The target is an anti-sigma factor antagonist from Brevibacillus.

Target sequence: MNPTNIFEVTQQETESGTIVFLQGQLDLSMAPYFRTVVEPLVIQKDKTLTLNLRDLRYIDSTGIGIIISFLKMRNEMGTTLNVEEVSPKTQRLFDMIGITKFLMPQKESRMDKTGGTA

Starting minibinder: SIVLRAVRAFFAQAVADADEFGDNHPEYSSEQIIAAVARQARFFADFFAGGNPAYDGDIERLMRGLRRRLRRALRRKRRRQRRRRQ

Predicted starting complex, target first:
């Protein structure tokens, strides 16, 4: 069984683009790897790009900063970056820093009546 | 302002994360950690400023403060690690 703490990145092609699955723990030690693997997908402005965080057990401000840099790059190219399946712990961090509306604008706004952002 | 509050919140988290990372990763020097954290913090600040030059002075001041807080946090960590090695 794969240890859940090792940071891994996998991807799945869809009809419109790519879903990138982040797994394990993302911190400063894995930042170069994360950027190297995902940045080629970031620059593909004709395809959608989604980060799926279902199996991401930990992310710190370094990892968040990279995600924001990816979003900035795609916004400058006229497209965006979606984030889905965010754990409650990670969601609270996104909310506290104020980035939720940029990464999950439709999904998270509609879910506030369930208390999932508290 | 909303922009500067978000930047300050991110910077506070970045200091806490760097402190924890340094405890768990003695193979990284304080300088390596500070450079990497500051780089990502600058991207975050620039994103929230949205290219508005009115924030340039505040962001530079916040970046200087961030580097200072990082040096302080990582110096205390190195003292604790040296004591355990004795």
């Amino acid at each position: 069984m794969n240890p859940t703490n090792i940071f891994e990145v996998t991807q799945q092609e869809t009809e419109s683009g790519t879903i990138v699955f982040l797994q394990g723990q993302l911190d400063l030690s894995m930042a170069p790897y994360f950027r190297t693997v995902v940045e080629p997908l970031v620059i593909q402005k004709d395809k959608t790009l989604t980060l799926n965080l279902r199996d991401l057990r930990y992310i710190d401000s370094t990892g968040i900063g990279i995600i924001i840099s990816f979003l900035k790059m795609r916004n400058e190219m006229g497209t965006t970056l979606n984030v889905e399946e965010v754990s409650p712990k990670t969601q609270r961090l996104f909310d506290m820093i104020g980035i939720t509306k940029f990464l999950m604008p439709q999904k998270e706004s509609r879910m506030d009546k369930t208390g999932g952002t508290a | 302002s909303i922009v500067l509050r978000a930047v300050r919140a991110f910077f506070a988290q970045a200091v806490a994360d760097a402190d924890e990372f340094g405890d768990n990763h003695p193979e990284y020097s304080s300088e390596q950690i500070i450079a990497a954290v500051a780089r990502q913090a600058r991207f975050f600040a620039d994103f929230f400023a949205g290219g508005n030059p009115a924030y340039d002075g505040d962001i530079e001041r916040l970046m200087r403060g961030l580097r200072r807080r990082l040096r302080r946090a990582l110096r205390r960590k190195r003292r604790r690690q040296r004591r355990r090695r004795q």

The structures and binding effects described here, however plausible, are computed predictions, not measurements.

## Step 1: positions 10, 20 and 47

Bottom line on Phe10Asn + Glu20Val + Phe47Ile: much poorer predicted binding than the start. In the binder's first helix, Phe10 rests against target Ser61, Ile64 and Ile97, whereas asparagine only grazes Ser61 and Ile97. In its second helix, Ile47 keeps target Lys72 but trades Ile68 and Phe102 for Ser69. Binder position 20 stays marginal. Lost hydrophobic contact is the likely cost, though no single edit can be blamed.

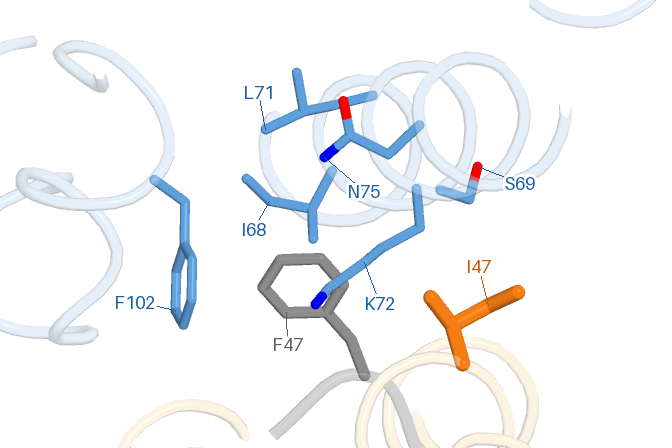
Phe47Ile, with the old side chain gray, the new one orange, and target residues including Ile68, Lys72 and Phe102 blue. Dashes in these pictures mark polar contacts in a single prediction; the text goes by what most predictions agree on, which may be fewer bonds.

## Step 2: positions 10, 21 and 28

Phe10Val + Phe21Arg + Tyr28Glu is worth a look, because it severely impairs predicted binding. The variant cannot be placed reliably on the target, so its contacts are unknown. Binder Phe21 and the loop residue Tyr28 normally cover target Leu28 and Ser29, and charged replacements plausibly suit that leucine poorly.

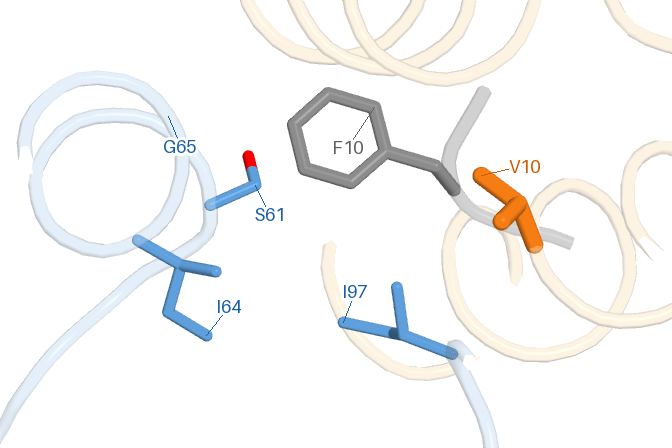
Phe10Val beside target Ser61, Ile64, Gly65 and Ile97.

## Step 3: position 10

Here's the takeaway for Phe10Leu: predicted binding deteriorates sharply. Leucine still meets target Ser61 and Ile97 but no longer reaches Ile64. Because this edit stands alone, it suggests that hydrophobicity is not enough here, and that the site needs the reach and flat shape of the ring.

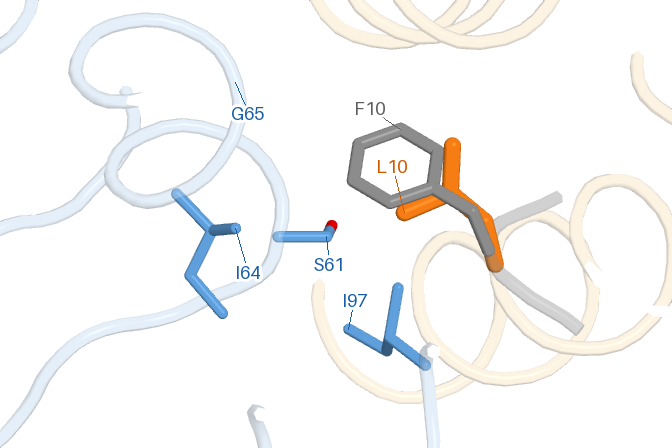
Phe10Leu among target Ser61, Ile64, Gly65 and Ile97.

## Step 4: positions 17, 44 and 48

Modelled binding with Asp17Trp + Phe44Met + Phe48His worsens greatly, and no dependable complex emerges. The edits remove the binder carboxylate that hydrogen-bonds to target Ser61, along with second-helix rings that together cover target Ile68, Ile97, Ile99 and Phe102. Either loss could contribute, as could the bulk of tryptophan.

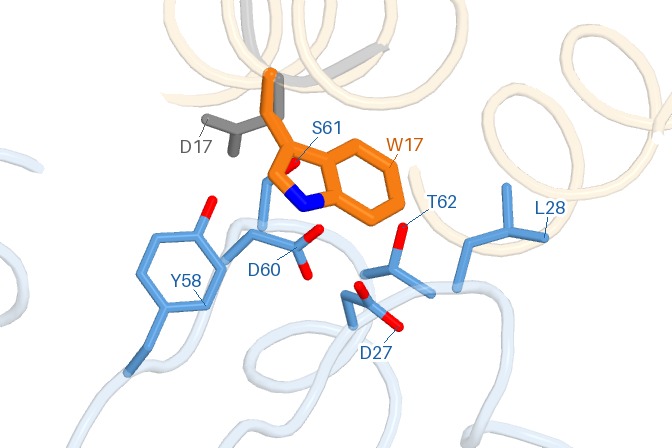
Asp17Trp, laid onto the earlier design's pose, near target Tyr58, Asp60 and Ser61.

## Step 5: positions 14, 28 and 36

The Ala14Gln + Tyr28Val + Ala36Trp variant loses much of its predicted binding strength against the best design so far, still the start. Its position on the target is uncertain. Beforehand, binder Ala14 sits at the edge of target Ser61, while Tyr28 and Ala36 lie against target Leu28. Enlarging both alanines may crowd the interface, and valine offers less cover than tyrosine.

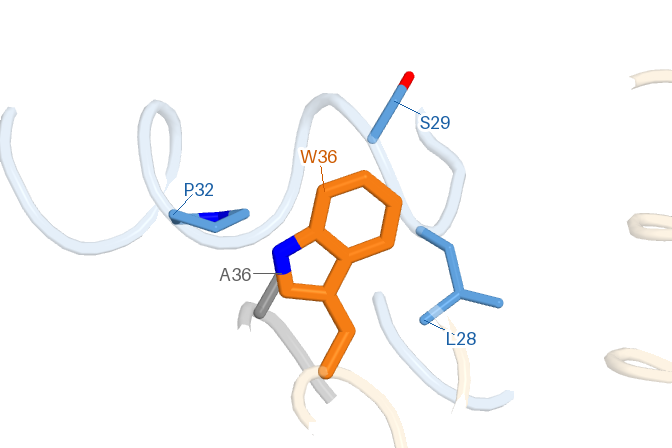
Ala36Trp with target Leu28, Ser29 and Pro32.

## Step 6: positions 6, 10 and 21

Introduce Ala6Leu + Phe10Ser + Phe21Ile and what you get is a decline in predicted binding. Binder Leu6 and Ser10 only brush the target around Ile97, and Ile21 keeps target Leu28 while losing Asp27 and Ser29. Elsewhere, binder His25 gains a hydrogen bond to target Asp27 and Phe44 reaches target Ile64 and Gly65, which may soften the loss.

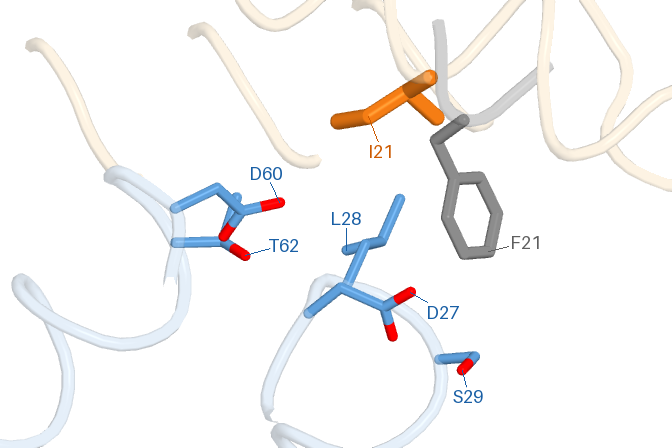
Phe21Ile next to target Asp27, Leu28 and Ser29.

## Step 7: positions 25, 28 and 48

Bottom line on His25Asn + Tyr28Ala + Phe48Ile: far poorer computed binding. Neither edited loop residue holds a lasting contact, so the tyrosine's cover of target Leu28 and Ser29 is gone. Binder Ile48 retains target Phe102 but loses Ile99. A new contact from binder Ile33 to target Leu28 apparently cannot make up the difference.

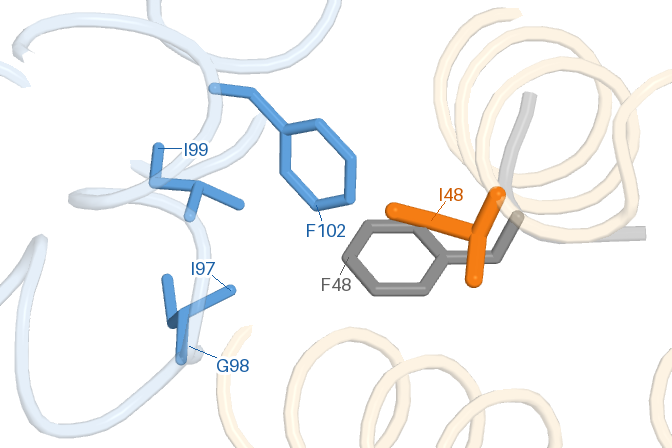
Phe48Ile alongside target Ile97, Gly98, Ile99 and Phe102.

## Step 8: position 14

Ala14His deserves a look, because it greatly impairs predicted binding. Alanine scarcely reaches target Ser61, whereas histidine hydrogen-bonds to it and lies against both Ser61 and Thr62. These added contacts do not explain the result. One possibility is that the ring is too bulky for the space between the proteins.

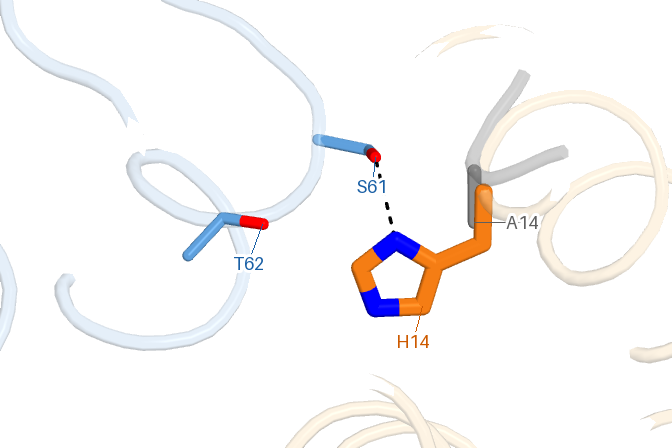
Ala14His facing target Ser61 and Thr62.

## Step 9: positions 20, 37 and 44

Here's the takeaway for Glu20Arg + Val37Phe + Phe44His: predicted binding improves, and all three edits carry forward. Binder Arg20 settles against target Tyr58, which glutamate hardly met. Phe37 spans target Leu28, Asp60 and Thr62, where valine only skimmed Leu28. The like-charge approach between binder Asp17 and target Asp60 also disappears. Together these gains probably outweigh His44's looser contact with target Ile68, Ile97 and Ile99.

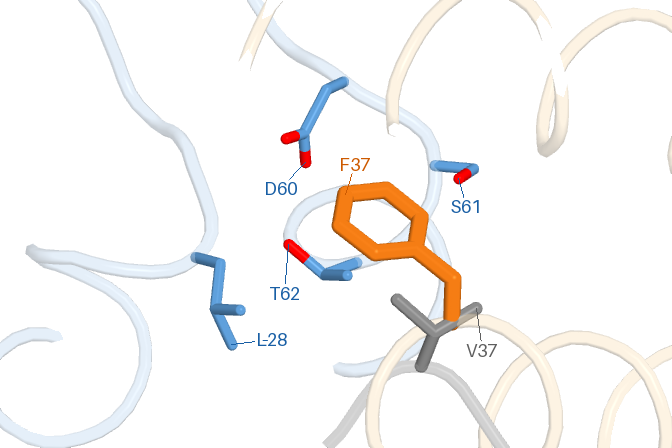
Val37Phe with target Leu28, Asp60, Ser61 and Thr62.

## Step 10: positions 17, 20 and 28

Predicted binding with Asp17Glu + Arg20Lys + Tyr28Ile worsens sharply against the best design so far, now that of step 9. Glu17 preserves the hydrogen bonding to target Ser61 but brings its negative charge close to target Asp60. Lys20 largely lets go of target Tyr58, and Ile28 retains only a faint touch on target Ser29. Repulsion and reduced packing may both contribute.

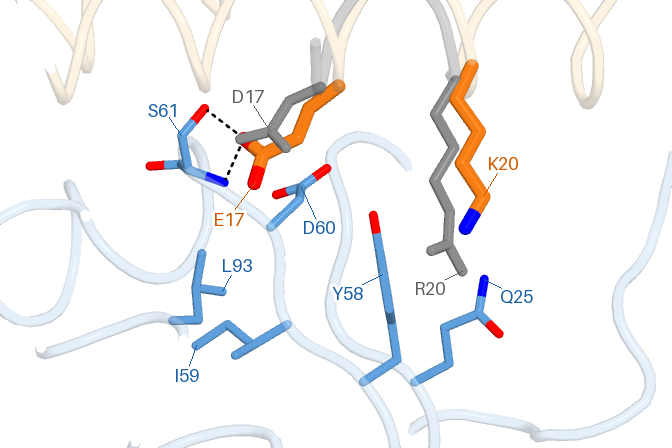
Asp17Glu + Arg20Lys near target Tyr58, Asp60 and Ser61.

## Step 11: positions 17, 40 and 44

The interaction made by the Asp17Trp + Gln40Asp + His44Lys variant is predicted to be far weaker than that of the best design so far. No trustworthy arrangement is found. Besides removing the aspartate that bonds to target Ser61, the edits put an acid where binder Gln40 met target Thr62 and Gly65, and a lysine near the target's isoleucines. Burying those charges would probably be costly.

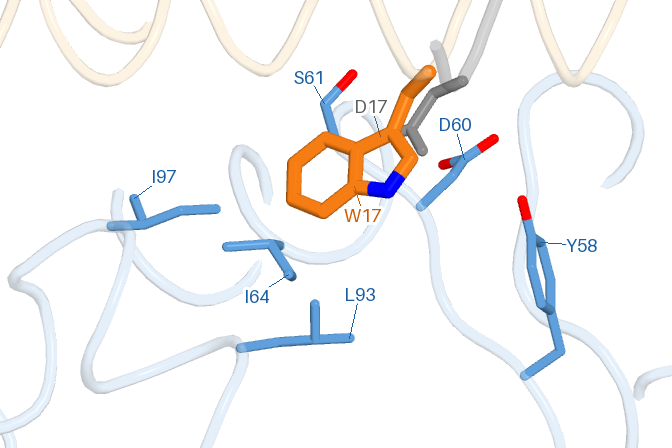
Asp17Trp with target residues including Asp60, Ser61, Ile64 and Leu93.

## Step 12: position 36

Introduce Ala36Leu and the result is a decline in modelled binding. Leucine contacts target Leu28 as alanine does, and binder His44 gains contact with target Ile68. The contacts leave the decline unexplained, though the longer side chain finds no new partner and may fit awkwardly.

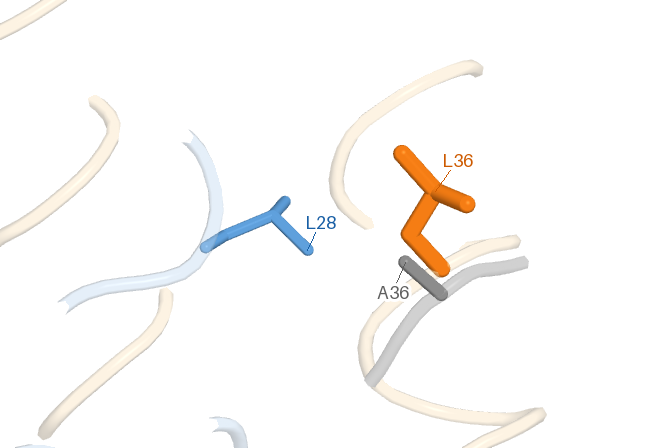
Ala36Leu beside target Leu28.

## Step 13: position 6

Bottom line on Ala6Val: predicted binding is essentially unaffected. Valine turns a glancing contact with target Ile97 into fuller contact with Ile97 and Gly98, and binder His44 sits more snugly against target Ile68 and Ile97. The extra contact brings no clear benefit, so Ala6 stays.

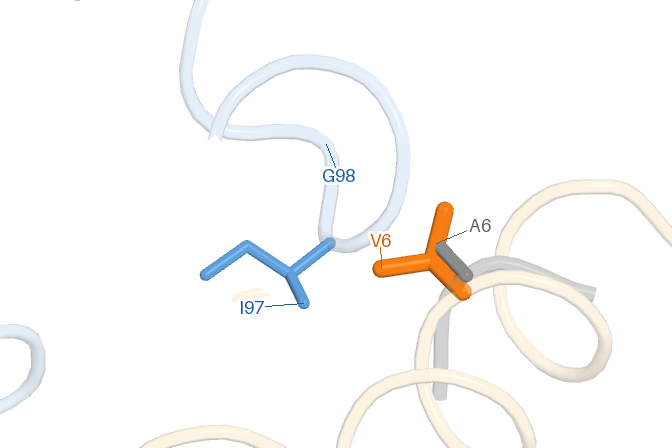
Ala6Val next to target Ile97 and Gly98.

## Step 14: positions 14, 17 and 37

Ala14Phe + Asp17Tyr + Phe37Arg merits a look, because it heavily impairs computed binding. The bound geometry is unresolved, so only the old contacts offer clues. Large rings arrive where small binder residues faced target Ser61, and a charge replaces the ring covering target Leu28, Asp60 and Thr62. Crowding and lost hydrophobic contact are both plausible.

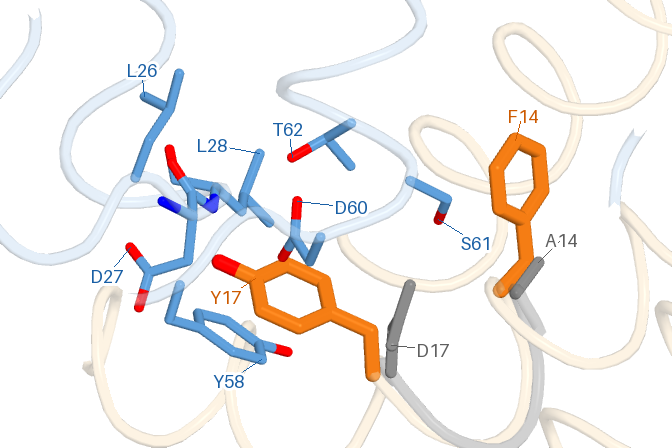
Ala14Phe + Asp17Tyr, laid onto the earlier design's pose, near target Asp60, Ser61 and Thr62.

## Step 15: position 43

The takeaway for Phe43Thr is that predicted binding improves, and the edit is kept. Threonine holds on to target Ser69 while giving up the ring's contacts with Ile68 and Lys72. Binder His44 now meets target Ile68 and hydrogen-bonds to the backbone of Ile97, and binder Phe47 reaches target Leu71. The smaller residue may let its neighbours on the second helix seat better.

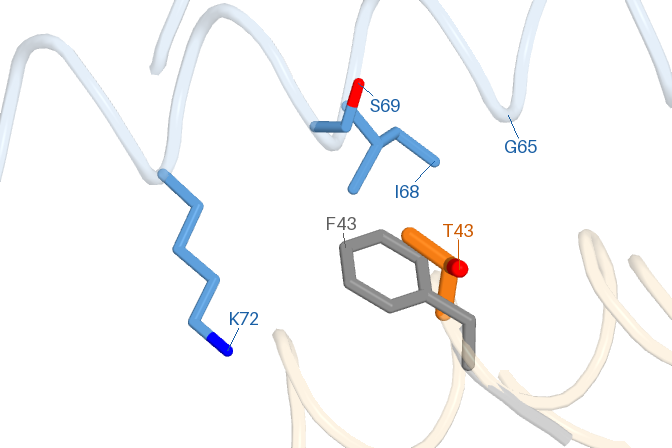
Phe43Thr opposite target Gly65, Ile68, Ser69 and Lys72.

## Step 16: positions 10, 33 and 48

Expected binding with Phe10Lys + Ile33Val + Phe48Glu worsens greatly against the step 15 design, and the binder has no convincing placement. Charges replace the rings facing target Ile64 and Ile97 at one site and Ile99 and Phe102 at the other, probably a poor match for such nonpolar surfaces. Binder Ile33 had only slight contact with target Leu28 to lose.

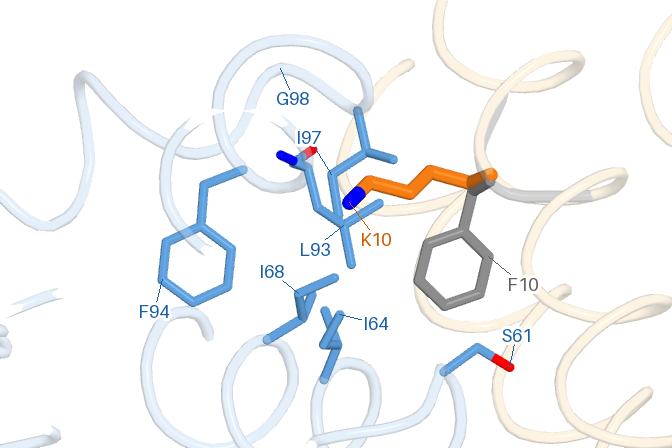
Phe10Lys, laid onto the earlier design's pose, amid target Ser61, Ile64, Leu93 and Ile97.

## Step 17: positions 27, 48 and 77

The interaction made by the Glu27Arg + Phe48Met + Lys77Val variant gains predicted strength over the best design so far, and all three edits carry forward. Met48 keeps target Gly98 but drops Ile99 and Phe102. Binder positions 27, in the loop, and 77, in the third helix, have no lasting target contact before or after. The contacts do not account for the gain, and no single edit can take credit.

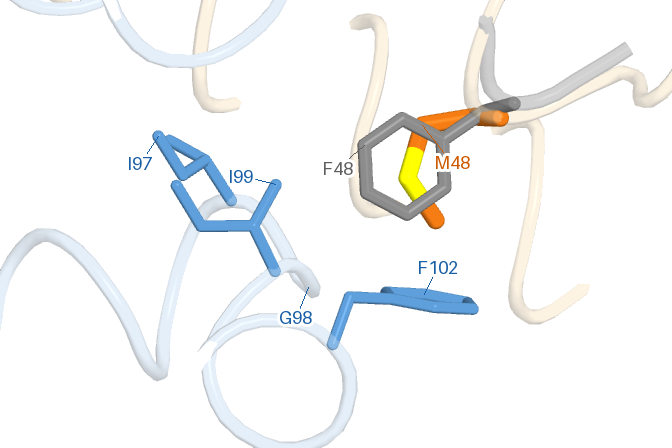
Phe48Met with target Ile97, Gly98, Ile99 and Phe102.

## Step 18: positions 25, 33 and 36

Introduce His25Asn + Ile33Val + Ala36Val and you get no real shift in predicted binding from the step 17 design. Binder Val36 adds target Thr62 to its contact with Leu28, Asn25 loses faint contacts with target Asp27 and Ser29, and position 33 stays peripheral. These small changes may cancel or simply matter little, and none is kept.

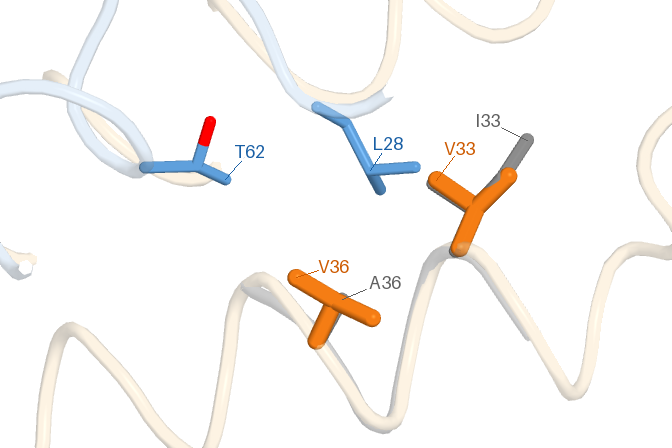
Ile33Val + Ala36Val near target Leu28 and Thr62.

## Step 19: positions 10, 20 and 44

Bottom line on Phe10Thr + Arg20Trp + His44Tyr: much poorer predicted binding. Thr10 keeps target Ile97 but loses Ser61 and Ile64, Trp20 only skims target Tyr58 and its surroundings, and binder Ala6 slips from target Ile97. Tyr44 preserves the backbone hydrogen bond to target Ile97 and adds Ile99, so the first-helix losses are the likelier cause.

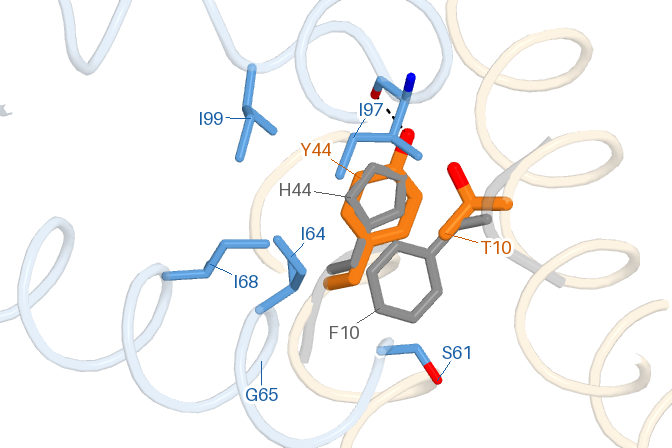
Phe10Thr + His44Tyr among target Ser61, Ile64, Ile68, Ile97 and Ile99.

## The resulting design

The best design overall is that of step 17, with far better predicted binding than the start and a confidently modelled interface. It carries Glu20Arg + Glu27Arg + Val37Phe + Phe43Thr + Phe44His + Phe48Met + Lys77Val.

Final sequence: SIVLRAVRAFFAQAVADADRFGDNHPRYSSEQIIAAFARQARTHADFMAGGNPAYDGDIERLMRGLRRRLRRALRRVRRRQRRRRQ

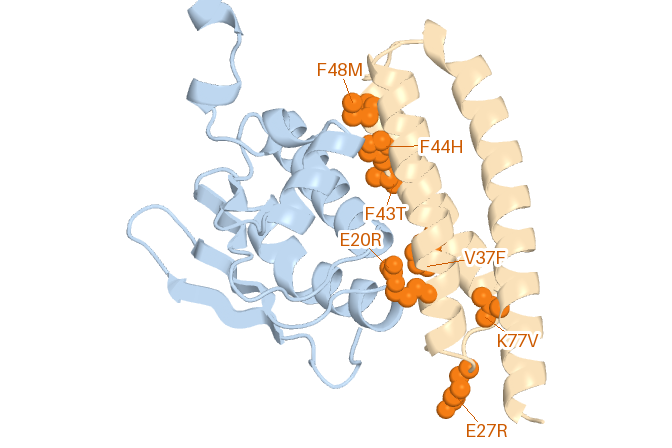
The whole final complex, with the target pale blue, the binder pale orange, and side chains that differ from the start as orange spheres.

## What this target wants

On the binder's first helix, the predictions favor phenylalanine at position 10, reaching target Ile64 and Ile97. Every variant replacing it fares worse, even with leucine as the only edit. They also favor a small residue at 14 and a short hydrogen-bonding aspartate at 17, both facing target Ser61. Arginine at 20 appears to suit target Tyr58 and the nearby acidic Asp60, while aromatic residues at 21, 28 and 37 surround target Leu28. Support for positions 17, 20, 21, 28 and 37 comes only from combined edits.

On the second helix, the favored pattern is alanine at 36, with valine apparently tolerated, and threonine over phenylalanine at 43, opposite target Ser69. The best design also places Gln40 against target Thr62 and Gly65, bonds His44 to the backbone of target Ile97, and spreads Phe47 across target Ile68, Leu71, Lys72 and Phe102. Methionine can serve at binder position 48, at least alongside its companion edits.

The predictions argue against bulk at binder positions 14, 17 and 36, charges facing the target's isoleucine-rich patch, and an acid brought close to target Asp60. They favor fit over sheer contact, since a larger side chain can touch more of the target and still lower predicted binding.